The target is the sulfur carrier subunit of a bacterial molybdopterin synthase, a small protein that delivers sulfur during molybdenum cofactor synthesis. The binder is an antibody Fv, numbered sequentially along each chain rather than by an antibody scheme. All structures here are computed, and every verdict on binding is a prediction, not a measurement.

Target sequence: MRVRLRFFAALRERMGARAERSVEPGTTVGALWRALVAERPELAATRVRFAVNETYVEPSHRLADGDEVAFFPPVSGGA

Starting design: VH: QVQLVESGGGLVQPGGSLRLSCAASGLTSSKTVDNWVRQAPGKGLEWVSVIYRNGTTYYADSVKGRFTISRHNSKNTLYLEMNSLRPEDTAVYYCARVLVKLPGFEVVWGQGTTVTVSS VL: DIQLTQSPSSLSASVGDRVTITCQASQDIGGFLNWYQQKPGKAPKLLIYDGALLQTGVPSRFSASGSGTDFTFTISSLQPEDIATYYCQHYEYPSSTTDTFGGGTKVEIK

Structure prediction before any mutation:
Amino acid sequence: MRVRLRFFAALRERMGARAERSVEPGTTVGALWRALVAERPELAATRVRFAVNETYVEPSHRLADGDEVAFFPPVSGGA
Amino acid sequence: QVQLVESGGGLVQPGGSLRLSCAASGLTSSKTVDNWVRQAPGKGLEWVSVIYRNGTTYYADSVKGRFTISRHNSKNTLYLEMNSLRPEDTAVYYCARVLVKLPGFEVVWGQGTTVTVSS
Amino acid sequence: DIQLTQSPSSLSASVGDRVTITCQASQDIGGFLNWYQQKPGKAPKLLIYDGALLQTGVPSRFSASGSGTDFTFTISSLQPEDIATYYCQHYEYPSSTTDTFGGGTKVEIK
């Protein structure tokens, strides 16, 4: 399945504003983040929050095909 | 199936040095994040260090500057080089490997190796 | 600089009892909290990750919930093999602070 990624604040500078990614069925947003950190370890220094289709979610949230996933630091003020 | 075996522990004097090894068997994936975690006698768990695939490392403040984590890619072996050892470094040292594989992940632990820092 | 405070530090309960352990983070960590079990003389074992997800092969009597700063771990019906120390752990990013693990909760059978 495919998801669209959006990165905000300092994450935007490192990852770019947008991306697309293929993930396996059953992937949670936390697992996706963990995979991104494994690829880009500098992200490990940044705490993160998630929104899926403009709704705040926890790392345990399961992703669906076509979801838009936003990643942002907890102190940035804008979701 | 996947096993991690630590070695290299022993008795060492304060100010001494020791090198721990963690050999992995049954898994050769490059999608791993490797850690050292220690546990002093009668105490809780304490994270020590992590190394990522690209060689990026992080350390707990208590060991920064004294300990170095490294990995030998072709031998599937994780190392912890410990210098300027102190009595408070006395602990069982575990290696822990995070297997990053979507949709989830696994953590595999070794059995630990004991380091004693004493006069 | 994230610190995890577990409560209680120890407890005794009877077989079949519901056991509840809490973990409080010094800062909002979202749902990035794991729970480990460590039996005497053994390496730790991951039970629950990302605040609520049960690791493969872990019995369904184990559960957890929480987000932000307040987290709860529950054993619905304590079994003799559950004698262990339980740790919460903030995993997703290594901290430069001293505490990525809570202090532990020792669980014993009456």

The site is a helical face running from Gly30 to Ala45, together with the loops and strands beside it. In the starting model, heavy-chain CDR-H2 covers the target's Val37, Ala38, Pro41 and Ala44, while CDR-H3 reaches past Arg34 toward Val23 and Thr27. The light chain meets Arg34, the stretch from Arg47 to Phe50, and Glu58 to Ser60.

## Step 1: CDR-H3 and CDR-L3

The first step combines heavy-chain L102Q with light-chain E92D. Leu102 packs against the target's Val23, Thr27 and Ala31, while Glu92 only grazes Trp33.

Computed binding goes down, and the starting design stays. Gln102 merely brushes Ala31, Asp92 hardly reaches Arg47, and heavy-chain Pro103 leaves Thr27. A new backbone hydrogen bond from heavy-chain Gly104 to Arg34 apparently does not repay the lost packing, though either mutation could be responsible.

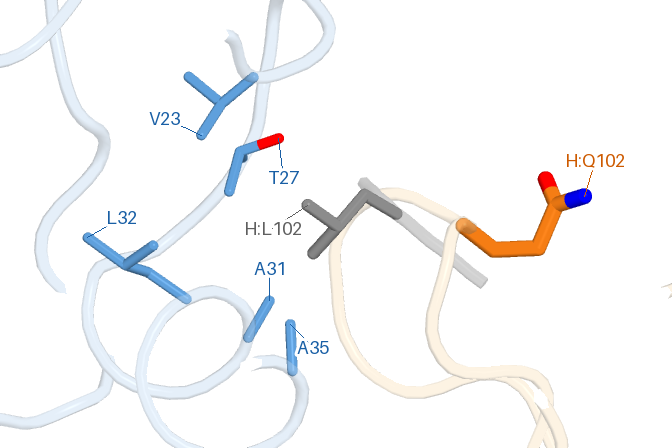
Heavy-chain L102Q near Val23, Thr27 and Ala31, with the old side chain gray, the new one orange and target residues blue. In every panel, a dashed line is a polar contact in that particular model; a bond that most other predictions lack is treated as absent in the text.

## Step 2: Charged side chains

Heavy-chain L102D replaces the same packed leucine. It comes with light-chain T98R, at a position with no stable target contact.

The pair is predicted to destabilize the complex and is dropped. Asp102 lies against the target's Glu24, and Arg98 finds no partner. Heavy-chain Pro103 again leaves Thr27, and light-chain Gly31 loses its backbone hydrogen bond to Glu58. Trading nonpolar packing for an acid beside another acid is a plausible cause.

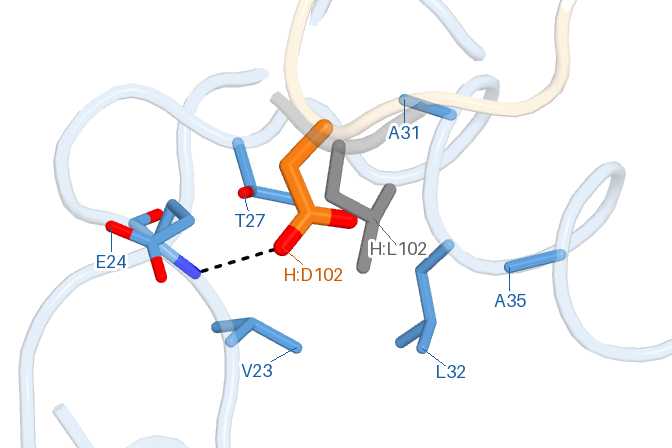
Heavy-chain L102D with the target's Val23, Glu24, Thr27 and Ala31.

## Step 3: Both prolines

Heavy-chain L102Q/P103K is joined by light-chain Y93G/P94A. Next to Leu102, Pro103 rests on the target's Gly26 and Thr27. Tyr93 packs on Ala44, which Pro94 only skims.

Predicted affinity is higher, and this becomes the best design so far. Gln102 now lies along Val23 and Glu24, hydrogen-bonding to the Glu24 backbone and, through its own backbone, to Thr27. Lys103 bonds to the backbone of Pro25. Gly93 and Ala94 contribute little direct contact, but heavy-chain Tyr52 gains Ala44, heavy-chain Gly104 bonds to Arg34, and light-chain Glu92 forms a salt bridge with Arg49.

The glutamine made no such hydrogen bonds in step 1, so context matters. Removing the neighboring proline may let the loop fit the target's exposed backbone, although the credit belongs to the whole set.

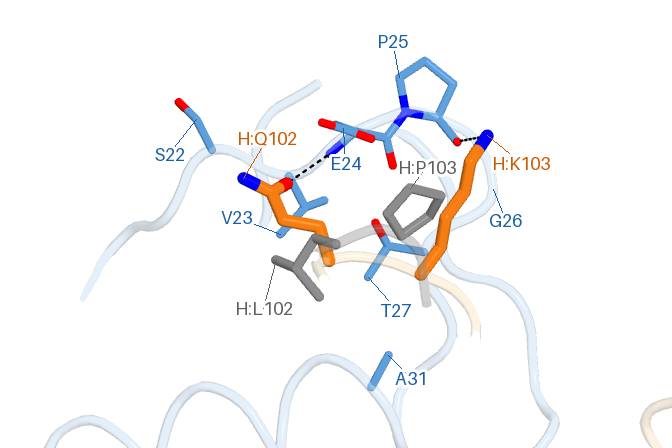
Heavy-chain L102Q/P103K beside the target's Val23 to Thr27.

## Step 4: Tyrosines in both chains

This step tries heavy-chain Y52H/K101R and light-chain Y49V/L53I. Tyr52 spans the target's Val37, Ala38, Pro41 and Ala44, and Leu53 sits on Ser60. Lys101 and Tyr49 lightly touch Ala31 and Arg34, respectively.

Computed binding falls sharply, so none is kept. His52 retains only Ala44, and heavy-chain Thr56 and Tyr58 lose their hold around Pro41. Arg101 and Val49 remain marginal, while Ile53 adds Thr28. The smaller, more polar histidine probably covers this nonpolar patch poorly, loosening its neighbors as well.

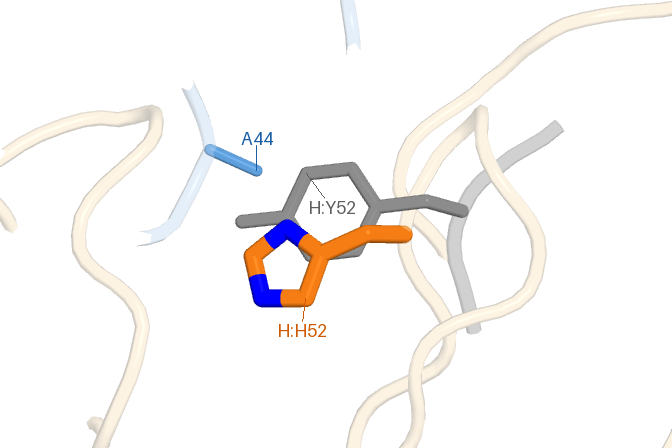
Heavy-chain Y52H near the target's Ala44, with the old binder laid onto the new pose.

## Step 5: Heavy-chain 103 and light-chain 30

The mutations are heavy-chain K103R and light-chain G30S. Lys103 bonds to the target's Pro25 backbone and packs on Gly26. Gly30 lies just within reach of Arg49, Tyr56 and Glu58.

The variant is expected to be a stronger binder, and both mutations carry forward. Ser30 packs against Arg49, which may explain the gain. Arg103 keeps Gly26, but in this model it lacks the Pro25 bond and approaches the like-charged Arg62. Heavy-chain Gly104 also loses its bond to Arg34, so the contacts explain the result only partly.

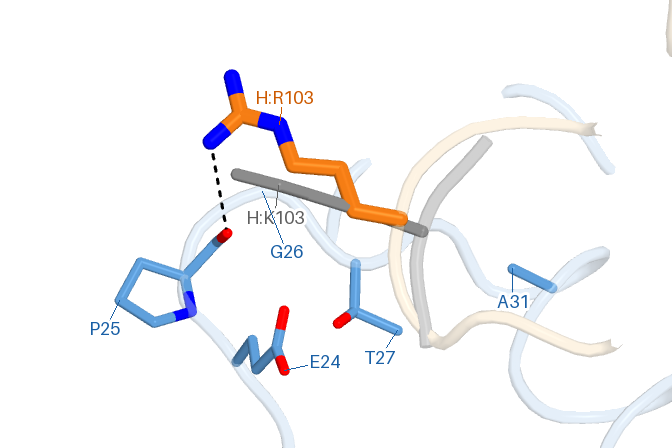
Heavy-chain K103R with the target's Glu24, Pro25, Gly26 and Thr27.

## Step 6: Polar and charged positions

Heavy-chain Q102S/R103T accompanies light-chain D28W/D50W. Gln102 and Arg103 hold the target's Val23 to Thr27 segment. Asp28 forms a salt bridge with Arg49 and backbone hydrogen bonds to Arg47 and Arg49. Asp50 pairs with Arg34 and lies against Pro59 and Ser60.

Predicted affinity is far lower, and the variant is discarded. The model cannot place it reliably on the target, so its new contacts are unknown. Replacing arginine-paired acids with bulky tryptophans while shortening the CDR-H3 side chains probably removes too many anchors at once.

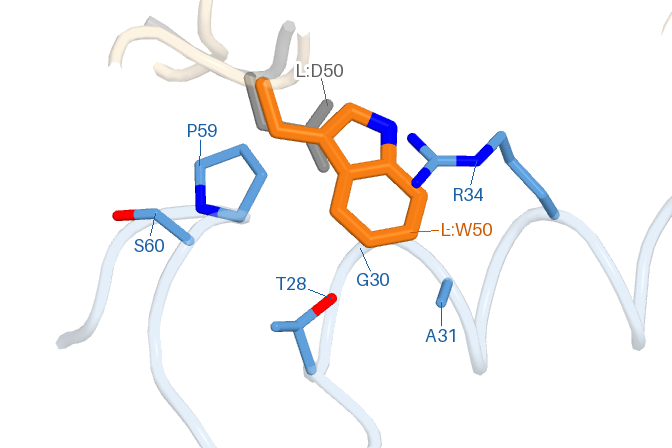
Light-chain D50W near the target's Arg34, Pro59 and Ser60, with the variant laid onto the earlier design's pose.

## Step 7: Along the helical face

Heavy-chain T56L alters a contact with the target's Pro41, and light-chain Y91Q alters one with Arg34.

Together they are expected to hurt, and neither is retained. Leu56 still packs on Pro41, but Gln91 has no lasting contact, and heavy-chain Tyr52 slips off Val37. An aromatic ring offers arginine a broad surface, so its removal is the likelier cost.

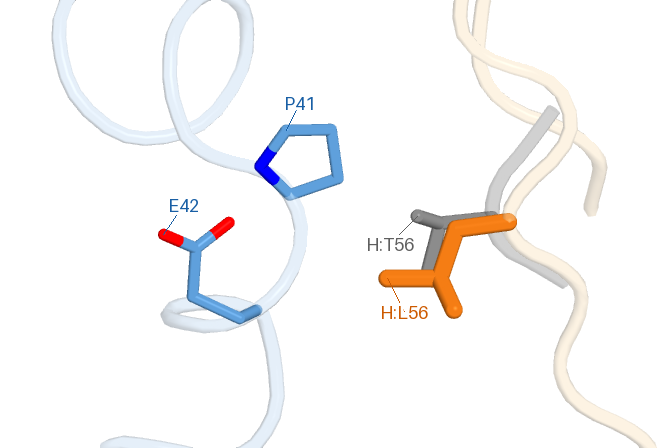
Heavy-chain T56L beside the target's Pro41 and Glu42.

## Step 8: CDR-L2 and CDR-L3

Light-chain L53F/S95D changes the leucine on the target's Ser60 and a serine that skims Ala44 and Ala45.

Computed binding goes down, leaving the step 5 design in place. Phe53 spreads over Thr28, Ser60 and Arg62, yet light-chain Asp50 loses its packing on Pro59, and Asp95 only brushes Ala44. The ring may disturb its neighbor, or the acid may be poorly suited to a spot beside alanine.

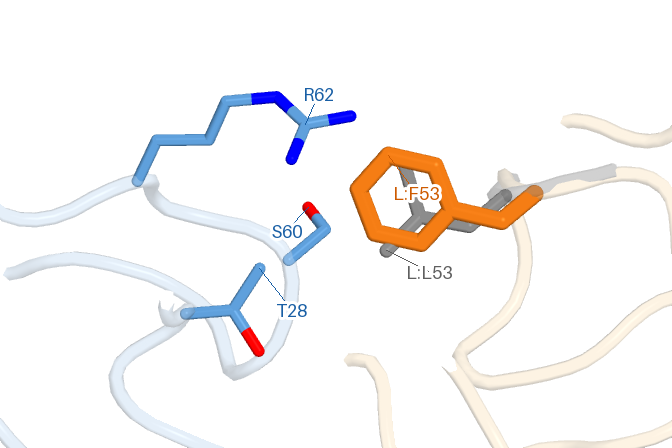
Light-chain L53F with the target's Thr28, Ser60 and Arg62.

## Step 9: Aliphatic residues in CDR-L3

Light-chain A94V/S95L enlarges two residues that make only glancing contact around the target's Ala44.

Predicted affinity is essentially unchanged, and the pair is not adopted. Val94 packs on Ala44, Leu95 makes no consistent contact, and heavy-chain Gly104 regains its bond to Arg34. This edge of the interface seems to tolerate extra bulk without rewarding it.

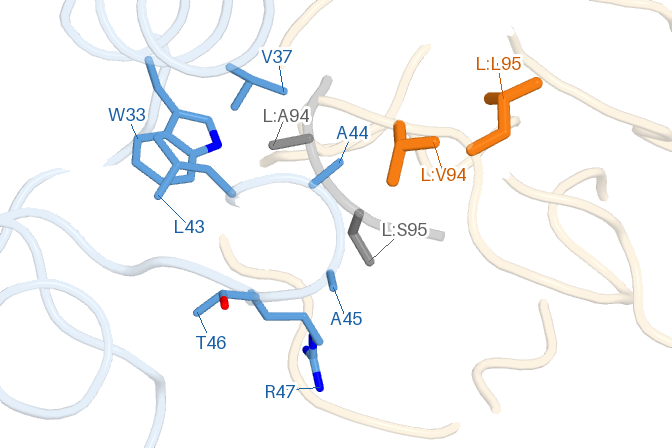
Light-chain A94V/S95L near the target's Val37, Ala44 and Ala45.

## Step 10: A histidine and a hydroxyl

Heavy-chain N54H is paired with light-chain F32Y. Asn54 rests on the target's Pro41, and Phe32 nestles against Val48, Phe50 and Pro59.

The pair is predicted to destabilize the complex greatly and is set aside. His54 stays on Pro41. Tyr32 keeps Phe50 and Pro59, reaches Arg47 and hydrogen-bonds to the Val48 backbone, while light-chain Glu92 loses its own bond to that backbone. Light-chain Tyr91 gains a bond to Arg34. The new hydroxyl may simply displace an existing partner, but the contacts do not account for so large a drop.

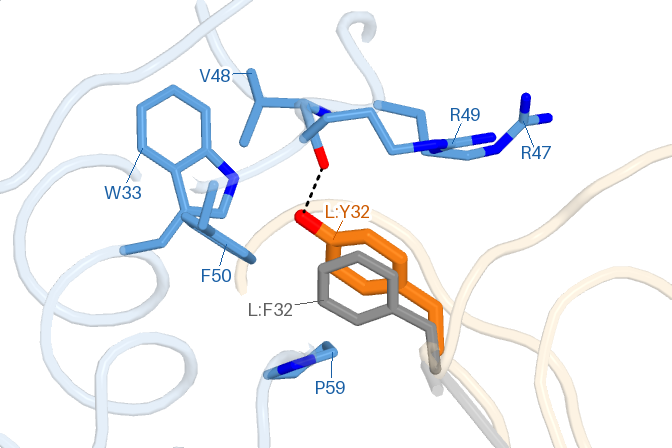
Light-chain F32Y among the target's Arg47, Val48, Phe50 and Pro59.

## Step 11: The nonpolar patches

Heavy-chain Y52S comes with light-chain F32L/L53Q/A94V. Tyr52 covers the patch from the target's Val37 to Ala44, and Phe32 covers Val48, Phe50 and Pro59. Leu53 touches Ser60, and Ala94 grazes Ala44.

This is expected to be a weaker binder and goes no further. Ser52 keeps only Pro41, Leu32 loses Val48, Gln53 stays on Ser60, and Val94 meets Val37 and Pro41. Heavy-chain Arg53 gains a salt bridge to Glu39, but heavy-chain Tyr58 releases Pro41 and Ala44, and light-chain Gln27 releases Arg47. As in step 4, shrinking residue 52 coincides with losing the Tyr58 contacts, suggesting that the tyrosines work together.

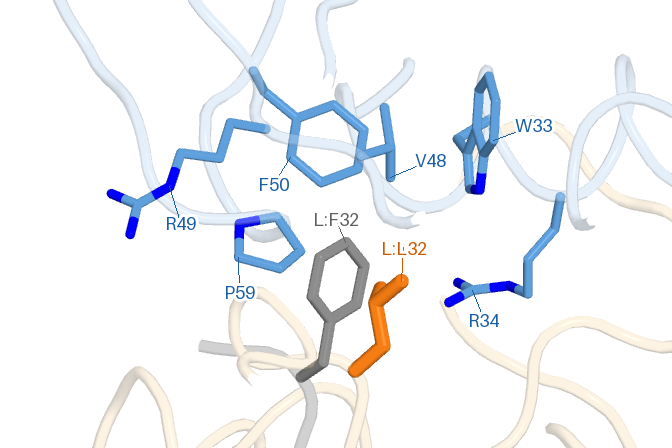
Light-chain F32L with the target's Val48, Phe50 and Pro59.

## Step 12: Valines in the light chain

Light-chain D28V/G93V replaces the aspartate that engages the target's Arg47 and Arg49, along with a glycine that just reaches Val37.

Predicted affinity is lower, so both are dropped. Val93 packs on Arg34, Val37 and Ala44, but Val28 is nearly out of contact with the arginines. Light-chain Ser30, Phe32 and Ser67 also lose Arg49, Val48 and Glu58, respectively. The added packing apparently cannot replace the polar network around Asp28.

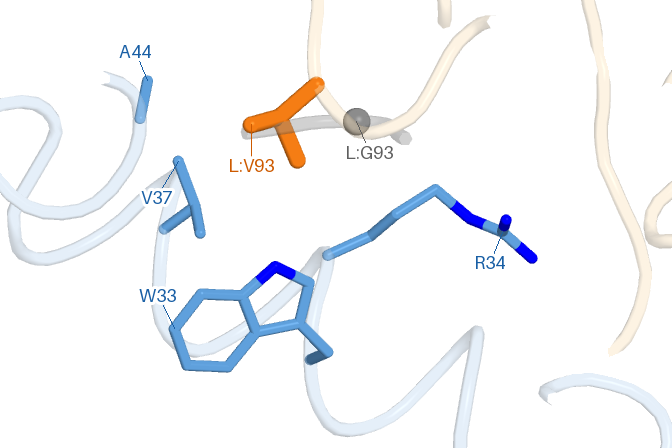
Light-chain G93V near the target's Arg34, Val37 and Ala44.

## Step 13: Larger residues in CDR-H3 and CDR-L1

Heavy-chain Q102R is tested with light-chain G31Y. Gln102 hydrogen-bonds to the target's Glu24 and Thr27, whereas Gly31 only skims Pro59.

Computed binding drops steeply, and the variant is not kept. No dependable pose emerges, so any explanation is tentative. Tyrosine may not fit where glycine lay near the target, or arginine may be too long to reproduce the glutamine's bonds.

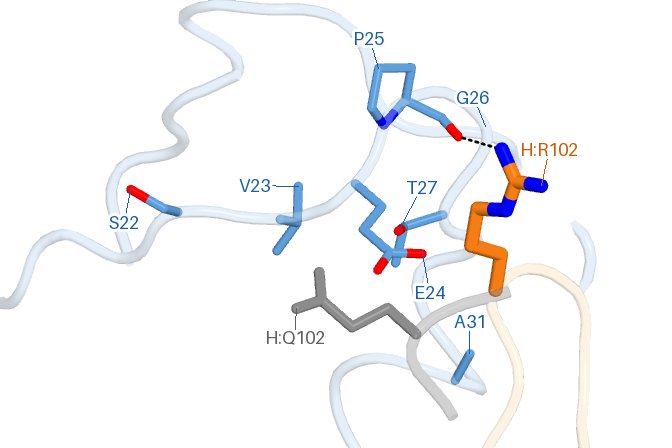
Heavy-chain Q102R with the target's Val23, Glu24 and Thr27.

## Step 14: Light-chain 28 and 95

Light-chain D28Y/S95T changes the salt-bridge partner of the target's Arg49 and the serine near Ala44 and Ala45.

The mutations are expected to hurt and are left behind. Tyr28 packs on Arg49 and hydrogen-bonds to it, but the salt bridge and the Arg47 bond disappear, and light-chain Ser30 loses Arg49. Thr95 remains peripheral. Every variant lacking Asp28 has lower predicted affinity, which points to the value of its charge, though it is never mutated alone.

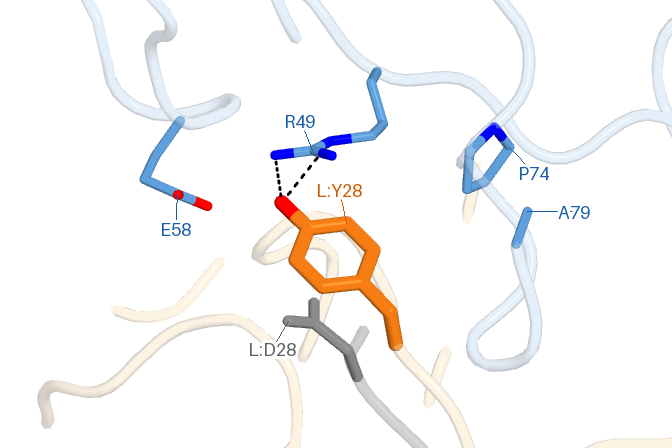
Light-chain D28Y near the target's Arg49 and Glu58.

## Step 15: Heavy-chain 105 and light-chain 52

Heavy-chain F105M changes a residue packed on the target's Arg34. Light-chain A52V changes one with no regular target contact.

The pair is predicted to stabilize the complex and is kept. Met105 still packs on Arg34, and Val52 just reaches Ser60. Flexible methionine may fit the arginine more closely, but such similar contacts give no clear explanation.

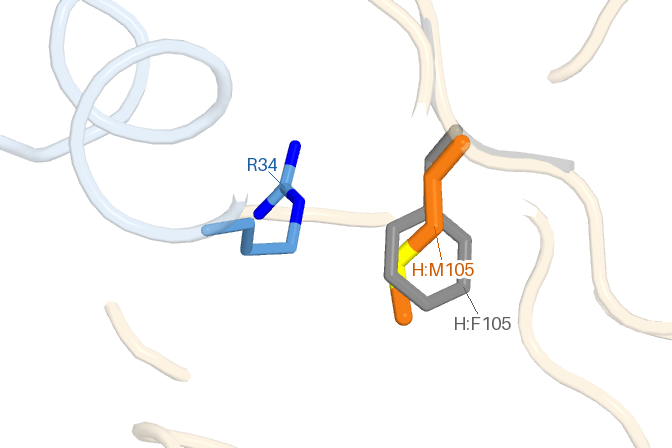
Heavy-chain F105M against the target's Arg34.

## What the target favors

The best design overall comes from step 15 and carries heavy-chain L102Q/P103R/F105M and light-chain G30S/A52V/Y93G/P94A. Its predicted affinity is much higher than that of the starting design, and its interface is modelled with confidence.

Final design: VH: QVQLVESGGGLVQPGGSLRLSCAASGLTSSKTVDNWVRQAPGKGLEWVSVIYRNGTTYYADSVKGRFTISRHNSKNTLYLEMNSLRPEDTAVYYCARVLVKQRGMEVVWGQGTTVTVSS VL: DIQLTQSPSSLSASVGDRVTITCQASQDISGFLNWYQQKPGKAPKLLIYDGVLLQTGVPSRFSASGSGTDFTFTISSLQPEDIATYYCQHYEGASSTTDTFGGGTKVEIK

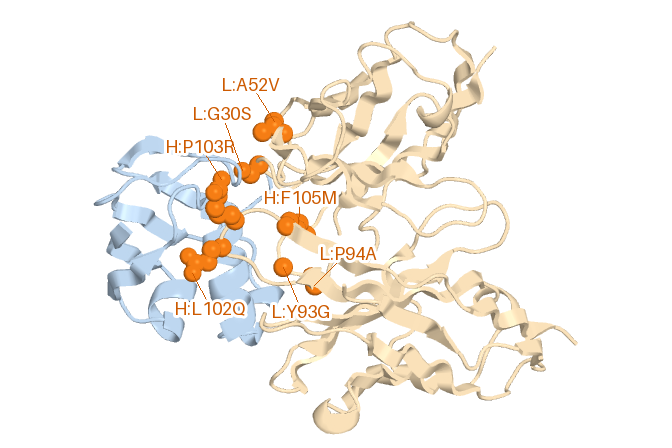
The final complex, with the target pale blue, the binder pale orange and side chains that differ from the start shown as orange spheres.

Because mutations always come in groups, the lessons for single positions are inferences. The predictions favor aromatic cover on the nonpolar patches: heavy-chain Tyr52 and Tyr58 around the target's Pro41 and Ala44, and light-chain Phe32 on Val48, Phe50 and Pro59. They favor acids opposite the arginines, with light-chain Asp28 and Glu92 at Arg47 and Arg49, and light-chain Asp50 at Arg34. Packing from light-chain Tyr91 and heavy-chain Met105 also appears to suit Arg34. The loop from Glu24 to Thr27 suits hydrogen-bonding side chains, provided by heavy-chain Gln102 with Arg103 in place of proline. Small residues serve at light-chain 30, 31 and 93.

The predictions disfavor shrinking the aromatic anchors, removing the arginine-paired acids, placing an acid beside Glu24, and adding a hydroxyl at light-chain 32 or bulk at light-chain 53. New contacts often come at the expense of established ones nearby, so each mutation is best judged across the whole interface.